Client: Which surface of the target, a STAS/SEC14 domain-containing protein from Stigmatella, does my minibinder cover?

Target: MIDTHNMSPPSSCVFDDSLWPLLLIRLEGPLSPRQFEEMLETRERYLLRGERHLTLVDRVRGTVPPAPQRKLQDDWMARHAALLRERQLGIAYAFDSRFLRWMLNLGFRLKPPPFPYYTASRLEQAAAWAAHRFQEEGMGEAAGRVRQRFALSPGRSP

Starting binder: SDSEAVKPLESAIERFFRASGVNFAEFRIPIADDDDDDGDDEDDDERFKSVIRKALRRDGVDVSVEEFLKRMMNGEIMELLSSLMGL

Modelled complex:
């Protein structure tokens, strides 16, 4: 039913765990209420594995969710705060707005999230940060797979 | 394609600027333009502060840019940003 001729691409949220313990979430466009609920349910399923992991979000045409979805997200974050602090090694976002990245970093200086975070203009930069985080946590095999998949340098400084 | 993705955020920023005495329509903050770059954010702090400082001076708003930004990020705008990022 989605192969109509409308001009807007369909919204989606796709979880890619092929590089686990890296969890890649590809967000495209505004999610319907059901898609948003499914996104939170899926994220919970990965979190409840209880394994140290790193979340990488590739945001394409992102949107501010409507107020009911924002409340669901806030409640979800509150319910899982302790497990996120203990198991999510960090979260990295790829999106291209310099102004939004600046504003977010400014806001996080004032109200820091409870886990490490990173923002970048390109997915490869966010992945490089994720690989470095894995290296710091002694997860060198995970770091290597991420670097290979994204064709990254081995993290050496020139 | 019509981008509704950041419209609530743009509206909140506009309301904040107007409530602070800044004419947002003439200021043209680059949040409405897709600002593709190669990811060098290091100079952005002074770049965006300079633009905002100039607007505050232009419109006679007697507050430092640092205090203006602190007020801006202590409310609805930060909530919307966090929601956009899924935090």
């Amino acid at each position: 039913m989605i192969d109509t001729h409308n001009m807007s691409p369909p919204s989606s949220c796709v979880f890619d765990d092929s590089l686990w313990p890296l969890l890649l979430i590809r967000l495209e466009g505004p999610l319907s209420p059901r898609q948003f609920e499914e996104m939170l349910e899926t994220r919970e399923r990965y979190l409840l594995r209880g394994e140290r992991h790193l979340t990488l979000v590739d945001r394409v045409r992102g949107t501010v969710p409507p107020a009911p979805q924002r409340k669901l997200q806030d409640d979800w974050m509150a319910r899982h705060a302790a497990l996120l602090r203990e198991r999510q090694l960090g979260i990295a976002y790829a999106f291209d707005s310099r102004f939004l990245r600046w504003m977010l970093n400014l806001g996080f200086r004032l109200k820091p999230p409870p886990f490490p975070y990173y923002t970048a203009s390109r997915l490869e930069q966010a992945a490089a940060w994720a690989a470095h985080r894995f290296q710091e946590e002694g997860m060198g095999e995970a770091a290597g797979r991420v670097r290979q998949r994204f064709a990254l340098s081995p993290g050496r400084s020139p | 394609s019509d981008s509704e993705a950041v419209k609530p955020l743009e509206s909140a920023i506009e309301r904040f600027f107007r409530a602070s005495g800044v004419n947002f329509a003439e200021f043209r903050i680059p949040i409405a333009d897709d600002d593709d770059d190669d990811g060098d954010d290091e100079d952005d702090d002074e770049r965006f502060k300079s633009v905002i400082r100039k607007a505050l001076r232009r419109d006679g708003v007697d507050v430092s840019v640092e205090e203006f930004l602190k007020r801006m990020m202590n409310g609805e705008i930060m909530e919307l940003l966090s929601s956009l990022m899924g935090l």

Consultant: Mainly the target helix from R98 to L110, largely hydrophobic with arginines along its edges, plus the G62 to P65 loop and nearby strands. Every structure and binding effect here is computed, not measured.

Client: The first candidate carries I13S, D36N and M78L. Binder I13 rests on target M103 and M78 on target G107 and F108, while D36 has no steady partner. Is predicted binding better?

Consultant: No, far worse, with no reliable placement. Losing hydrophobic I13 may matter, but the substitutions can't be separated.

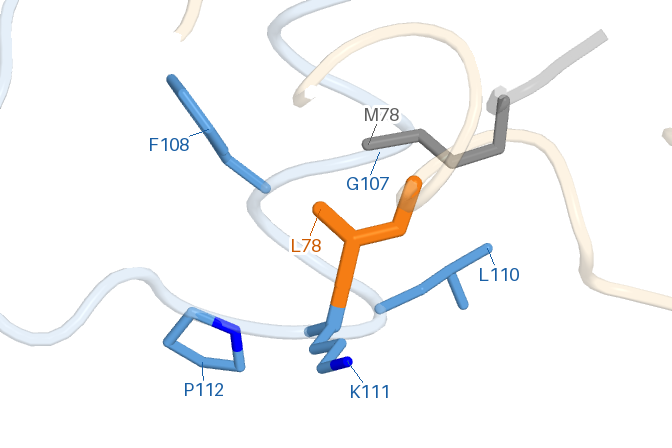
M78L near target G107, F108 and K111, with the old side chain gray, the new orange and target residues blue. Throughout, dashed lines are the polar contacts of just the one model drawn; the text follows the consensus of the predictions, so the two can differ.

Client: Take V6L, M78Y and L84Y. V6 grazes target L100, and L84 lies along target G62 to V64. Is complex formation favoured or disfavoured?

Consultant: Neither; it is predicted to be about unchanged. L6 packs against target L100, and Y78 and Y84 gain hydrogen bonds involving target K111 and R59. Extra contacts need not help, and the starting sequence remains the working design.

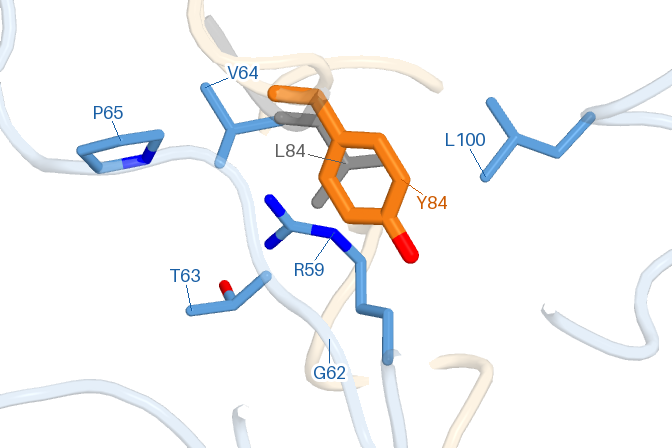
L84Y beside target R59, G62, T63 and V64.

Client: Binder P8 only brushes target V64. Does the P8V variant bind less well?

Consultant: No, it is predicted to bind better, and becomes the working design. V8 packs against V64, and binder D2 reaches target F95 and D96. Valine probably supplies a better hydrophobic contact, and removing proline may steady the first helix.

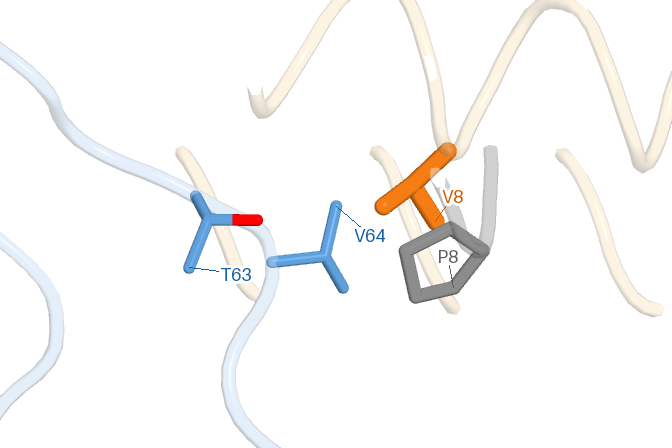
P8V beside target T63 and V64.

Client: V8 and L80 now meet target V64, L80 also meets R70, and S83 touches target P65, R70 and Q73. How would V8N, L80A and S83Y fare?

Consultant: Likely far worse, with no dependable model of the complex. Stripping hydrophobic cover from V64 is one possible cause.

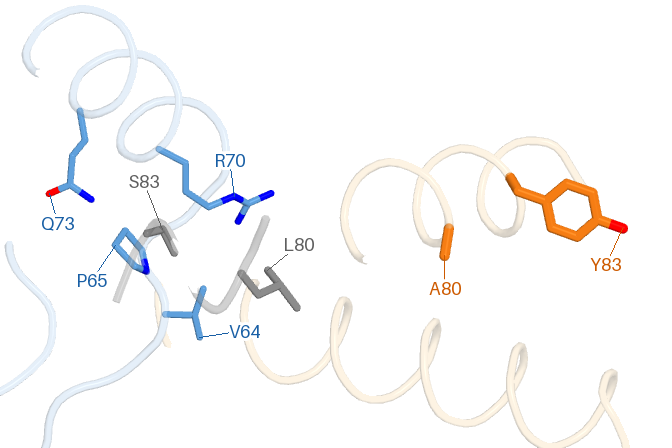
S83Y and L80A overlaid on the earlier pose, near target V64, P65, R70 and Q73.

Client: L81 sits on target M103 and L104, while D41 and L87 skim target R101 and Q73. Is binding better after D41S, L81W and L87M?

Consultant: No, the prediction is much worse, and the binder's position is uncertain. Tryptophan may crowd the target helix, though it isn't tested alone.

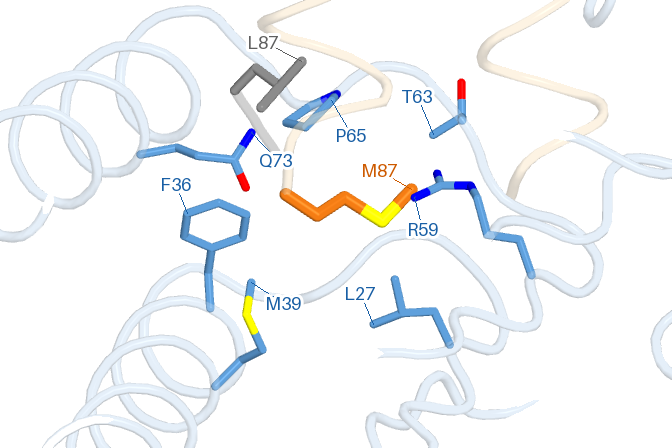
L87M overlaid on the earlier pose, near target M39, R59 and Q73.

Client: D45 hydrogen-bonds to target W102, L69 contacts target W102 and L106, and M78 lies against target G107 and K111. Do D45N, L69A and M78W favour the complex?

Consultant: They strongly disfavour it in the model, and the binder shifts. W78 touches more of the target helix, but N45 loses the hydrogen bond and A69 loses steady contact. Uncovering W102 and L106 could contribute.

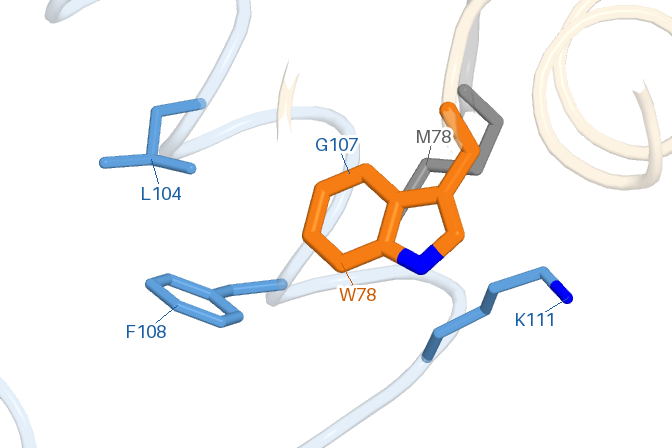
M78W among target L104, G107, F108 and K111.

Client: L80 covers target V64 and R70. Does L80W alone bind less well?

Consultant: Yes, far less well, by prediction. W80 keeps those partners, but binder L84 loses V64 and other packing slips. The large ring probably displaces its neighbours.

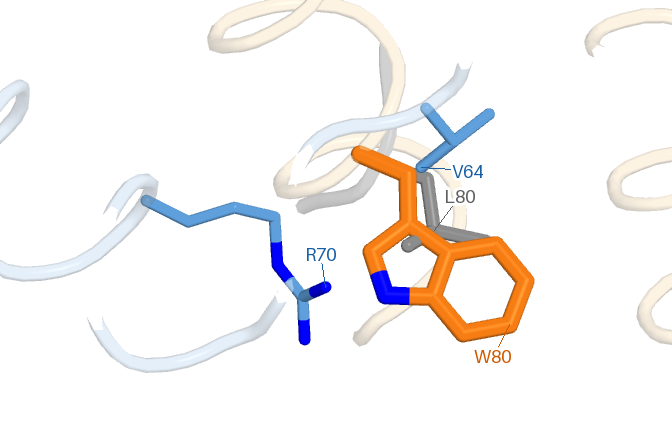
L80W beside target V64 and R70.

Client: Binder A5 touches target T63, K49 sits near the like-charged target R109, and M72 meets target M103. How would A5F, K49I and M72F fare?

Consultant: Likely much worse; no convincing complex emerges. Either phenylalanine might be too bulky, masking any benefit from removing the charge repulsion.

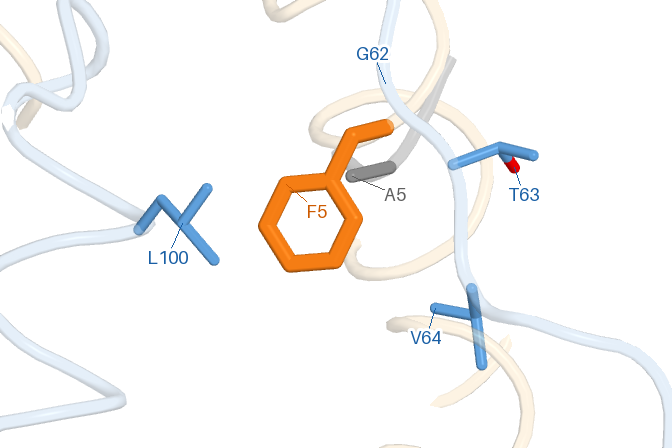
A5F overlaid on the earlier pose, near target G62, T63, V64 and L100.

Client: E4 contacts target T63, V8 contacts target V64, and D40 has no consistent partner. Is binding better with E4K, V8I and D40F?

Consultant: No, it is predicted to be worse. K4 and I8 keep the same partners, and F40 reaches target W102 and N105, while binder I31 loses target F99. These contacts don't clearly explain the decline.

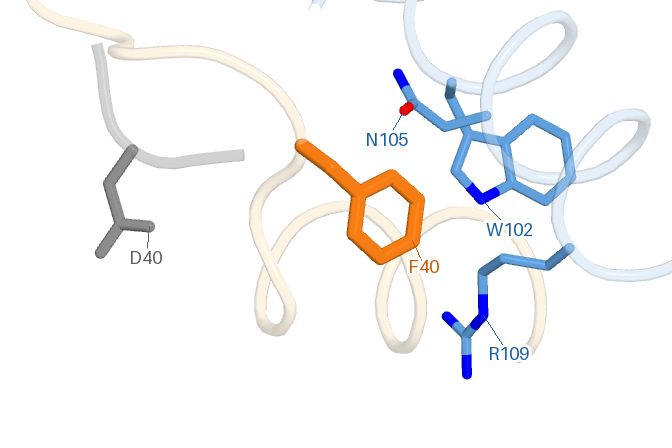
D40F near target W102, N105 and R109, with the old binder overlaid on the new pose.

Client: M85 nestles among target Y93, F95, L104, F108 and T119, with a backbone hydrogen bond to Y93. Does M85E favour or disfavour the complex?

Consultant: It is heavily disfavoured in the prediction. E85 keeps that bond but loses F95, L104 and T119. Burying a charge in this oily pocket is probably costly.

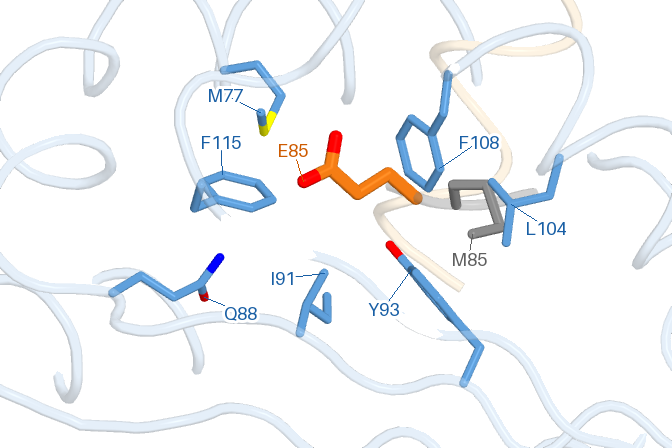
M85E among target Y93, L104 and F108.

Client: F48 packs against target F99 and W102, L80 against V64 and R70, and L81 against M103 and L104. Does a candidate with F48I, L80I and L81Q bind less well?

Consultant: Yes, the computed loss is large, with no trustworthy placement. Removing an aromatic ring and putting a polar group against hydrophobic residues are both plausible causes.

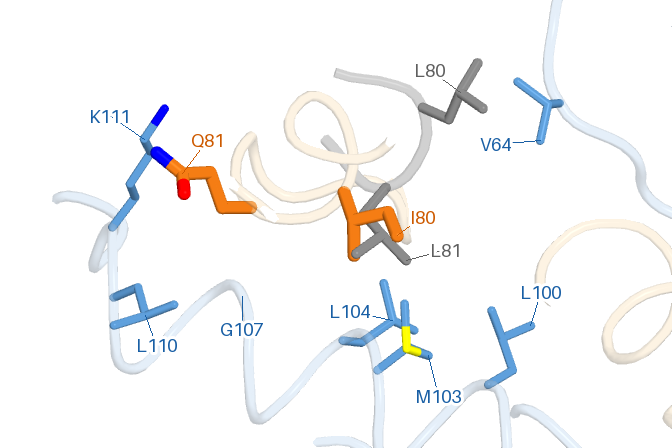
L81Q and L80I overlaid on the earlier pose, near target V64, M103 and L104.

Client: D45 both packs against and hydrogen-bonds to target W102. How would D45L fare?

Consultant: Likely worse than the working design. L45 touches target L106 instead, and binder D44 loses its salt bridge to target R98. Aspartate seems to provide polar anchoring that leucine cannot.

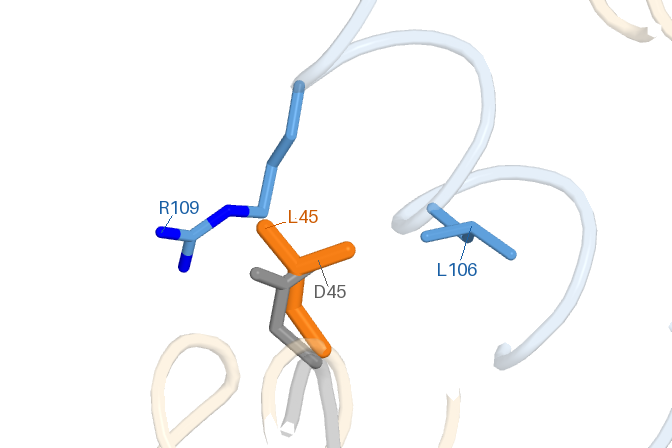
D45L near target L106 and R109, with the old binder overlaid on the new pose.

Client: Back to L81, on target M103 and L104. Is binding better after L81V?

Consultant: Better, yes, in the model, so this becomes the working design. V81 keeps both partners, while binder A5 and L9 gain target L100 and F99. The shorter hydrophobic side chain may let the first helix settle closer.

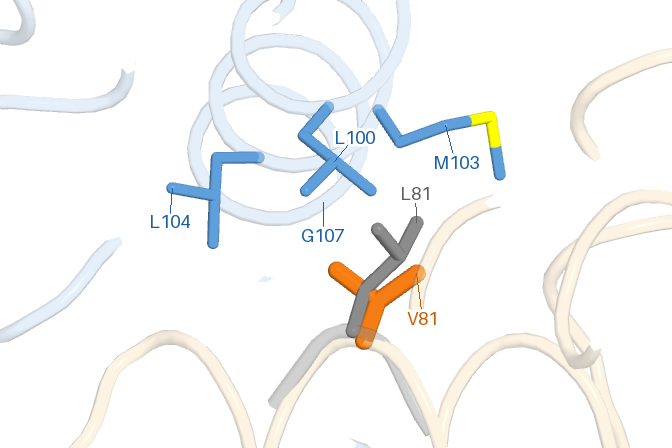
L81V beside target L100, M103, L104 and G107.

Client: Binder L9 spans target F99 and M103. Is the complex favoured by L9V?

Consultant: It is predicted to be disfavoured. V9 keeps F99 but trades M103 for L100, and binder A5 and V6 lose contacts. This position apparently needs leucine's reach.

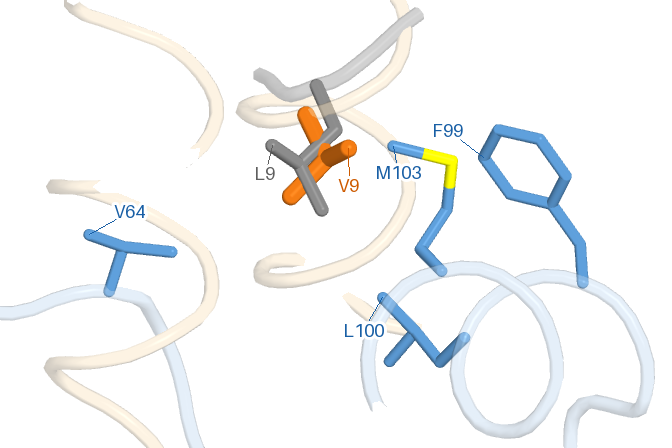
L9V near target F99, L100 and M103.

Client: E4 lightly touches target G62 and T63, D34 target D96 and S97, and D37 target R98. Does a variant with E4N, D34A and D37P bind less well?

Consultant: No, modelled binding is better, and all three enter the working design. N4 hydrogen-bonds to the backbone of target G62 and V64. A34 packs on target R98 and F99, with a backbone bond to R98, and P37 meets D96 while its backbone bonds to R101. Removing acids near target D96 may help, but no single substitution can be credited.

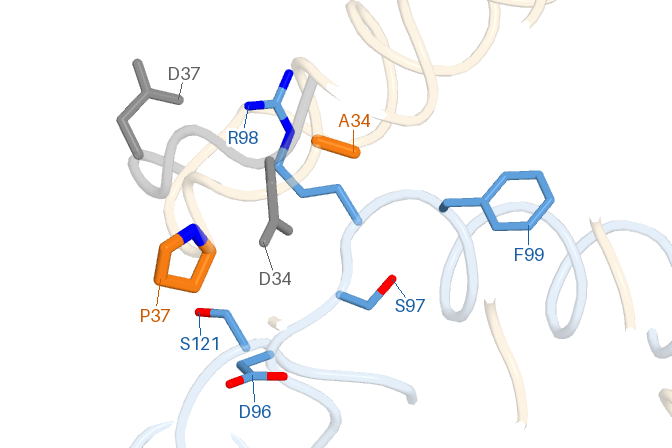
D34A and D37P near target D96, S97, R98 and F99.

Client: I13 rests on target F99 and M103. How would I13D fare?

Consultant: Likely far worse, with no credible bound arrangement. Together with the candidate containing I13S, this suggests the position must stay hydrophobic.

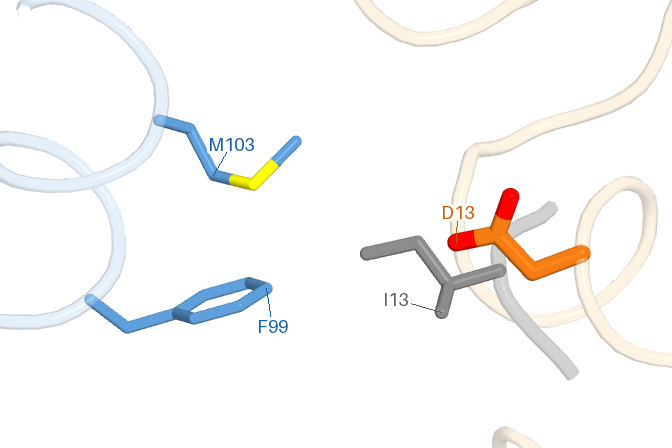
I13D overlaid on the earlier pose, beside target F99 and M103.

Client: N74, in a binder loop, makes no lasting target contact. Is binding better after N74L?

Consultant: No, it is predicted to be far worse. L74 makes none either, yet binder N4 loses its hydrogen bonds to the target. Local contacts don't explain this; asparagine may shape the turn between binder helices.

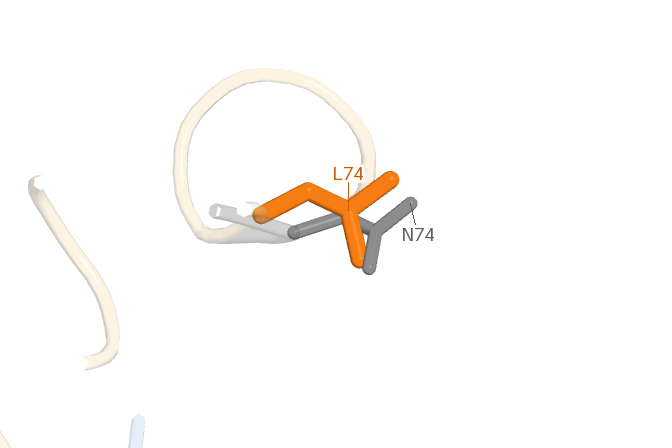
N74L, with no target residue close enough to draw.

Client: The backbone of binder D36 hydrogen-bonds to target R98. Does D36A favour or disfavour the complex?

Consultant: Neither; the prediction is about level, so the working design stands. A36 only grazes target D96 and R98, but binder D38 takes over the bond, perhaps compensating.

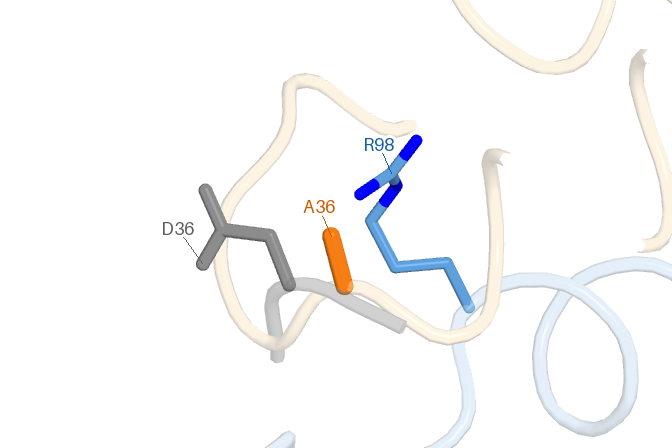
D36A beside target R98.

Client: Which design comes out best?

Consultant: The one with E4N, P8V, D34A, D37P and L81V. It is predicted to bind far better than the start, with a confidently modelled interface.

Final binder: SDSNAVKVLESAIERFFRASGVNFAEFRIPIADADDPDGDDEDDDERFKSVIRKALRRDGVDVSVEEFLKRMMNGEIMELVSSLMGL

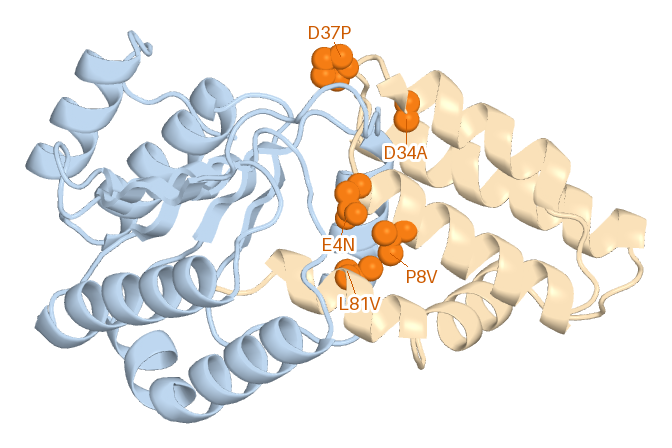
The whole final complex, with the target pale blue, the binder pale orange and the substituted side chains as orange spheres.

Client: What does this target want from a binder?

Consultant: The predictions favour well-fitted hydrophobic side chains along its helix: binder L9 and I13 on target F99 and M103, compact V81 on M103 and L104, and M85 by F108. Binder F48 and L69 cover target W102, though neither is tested alone, and V8 suits target V64.

At the edges, they favour binder D45 by target W102 and R109, and the combination of N4, A34 and P37, which adds hydrogen bonds involving the backbone. They argue against acids at binder positions 13 and 85, tryptophan at 80, shortening L9 to valine, and leucine in place of D45 or N74.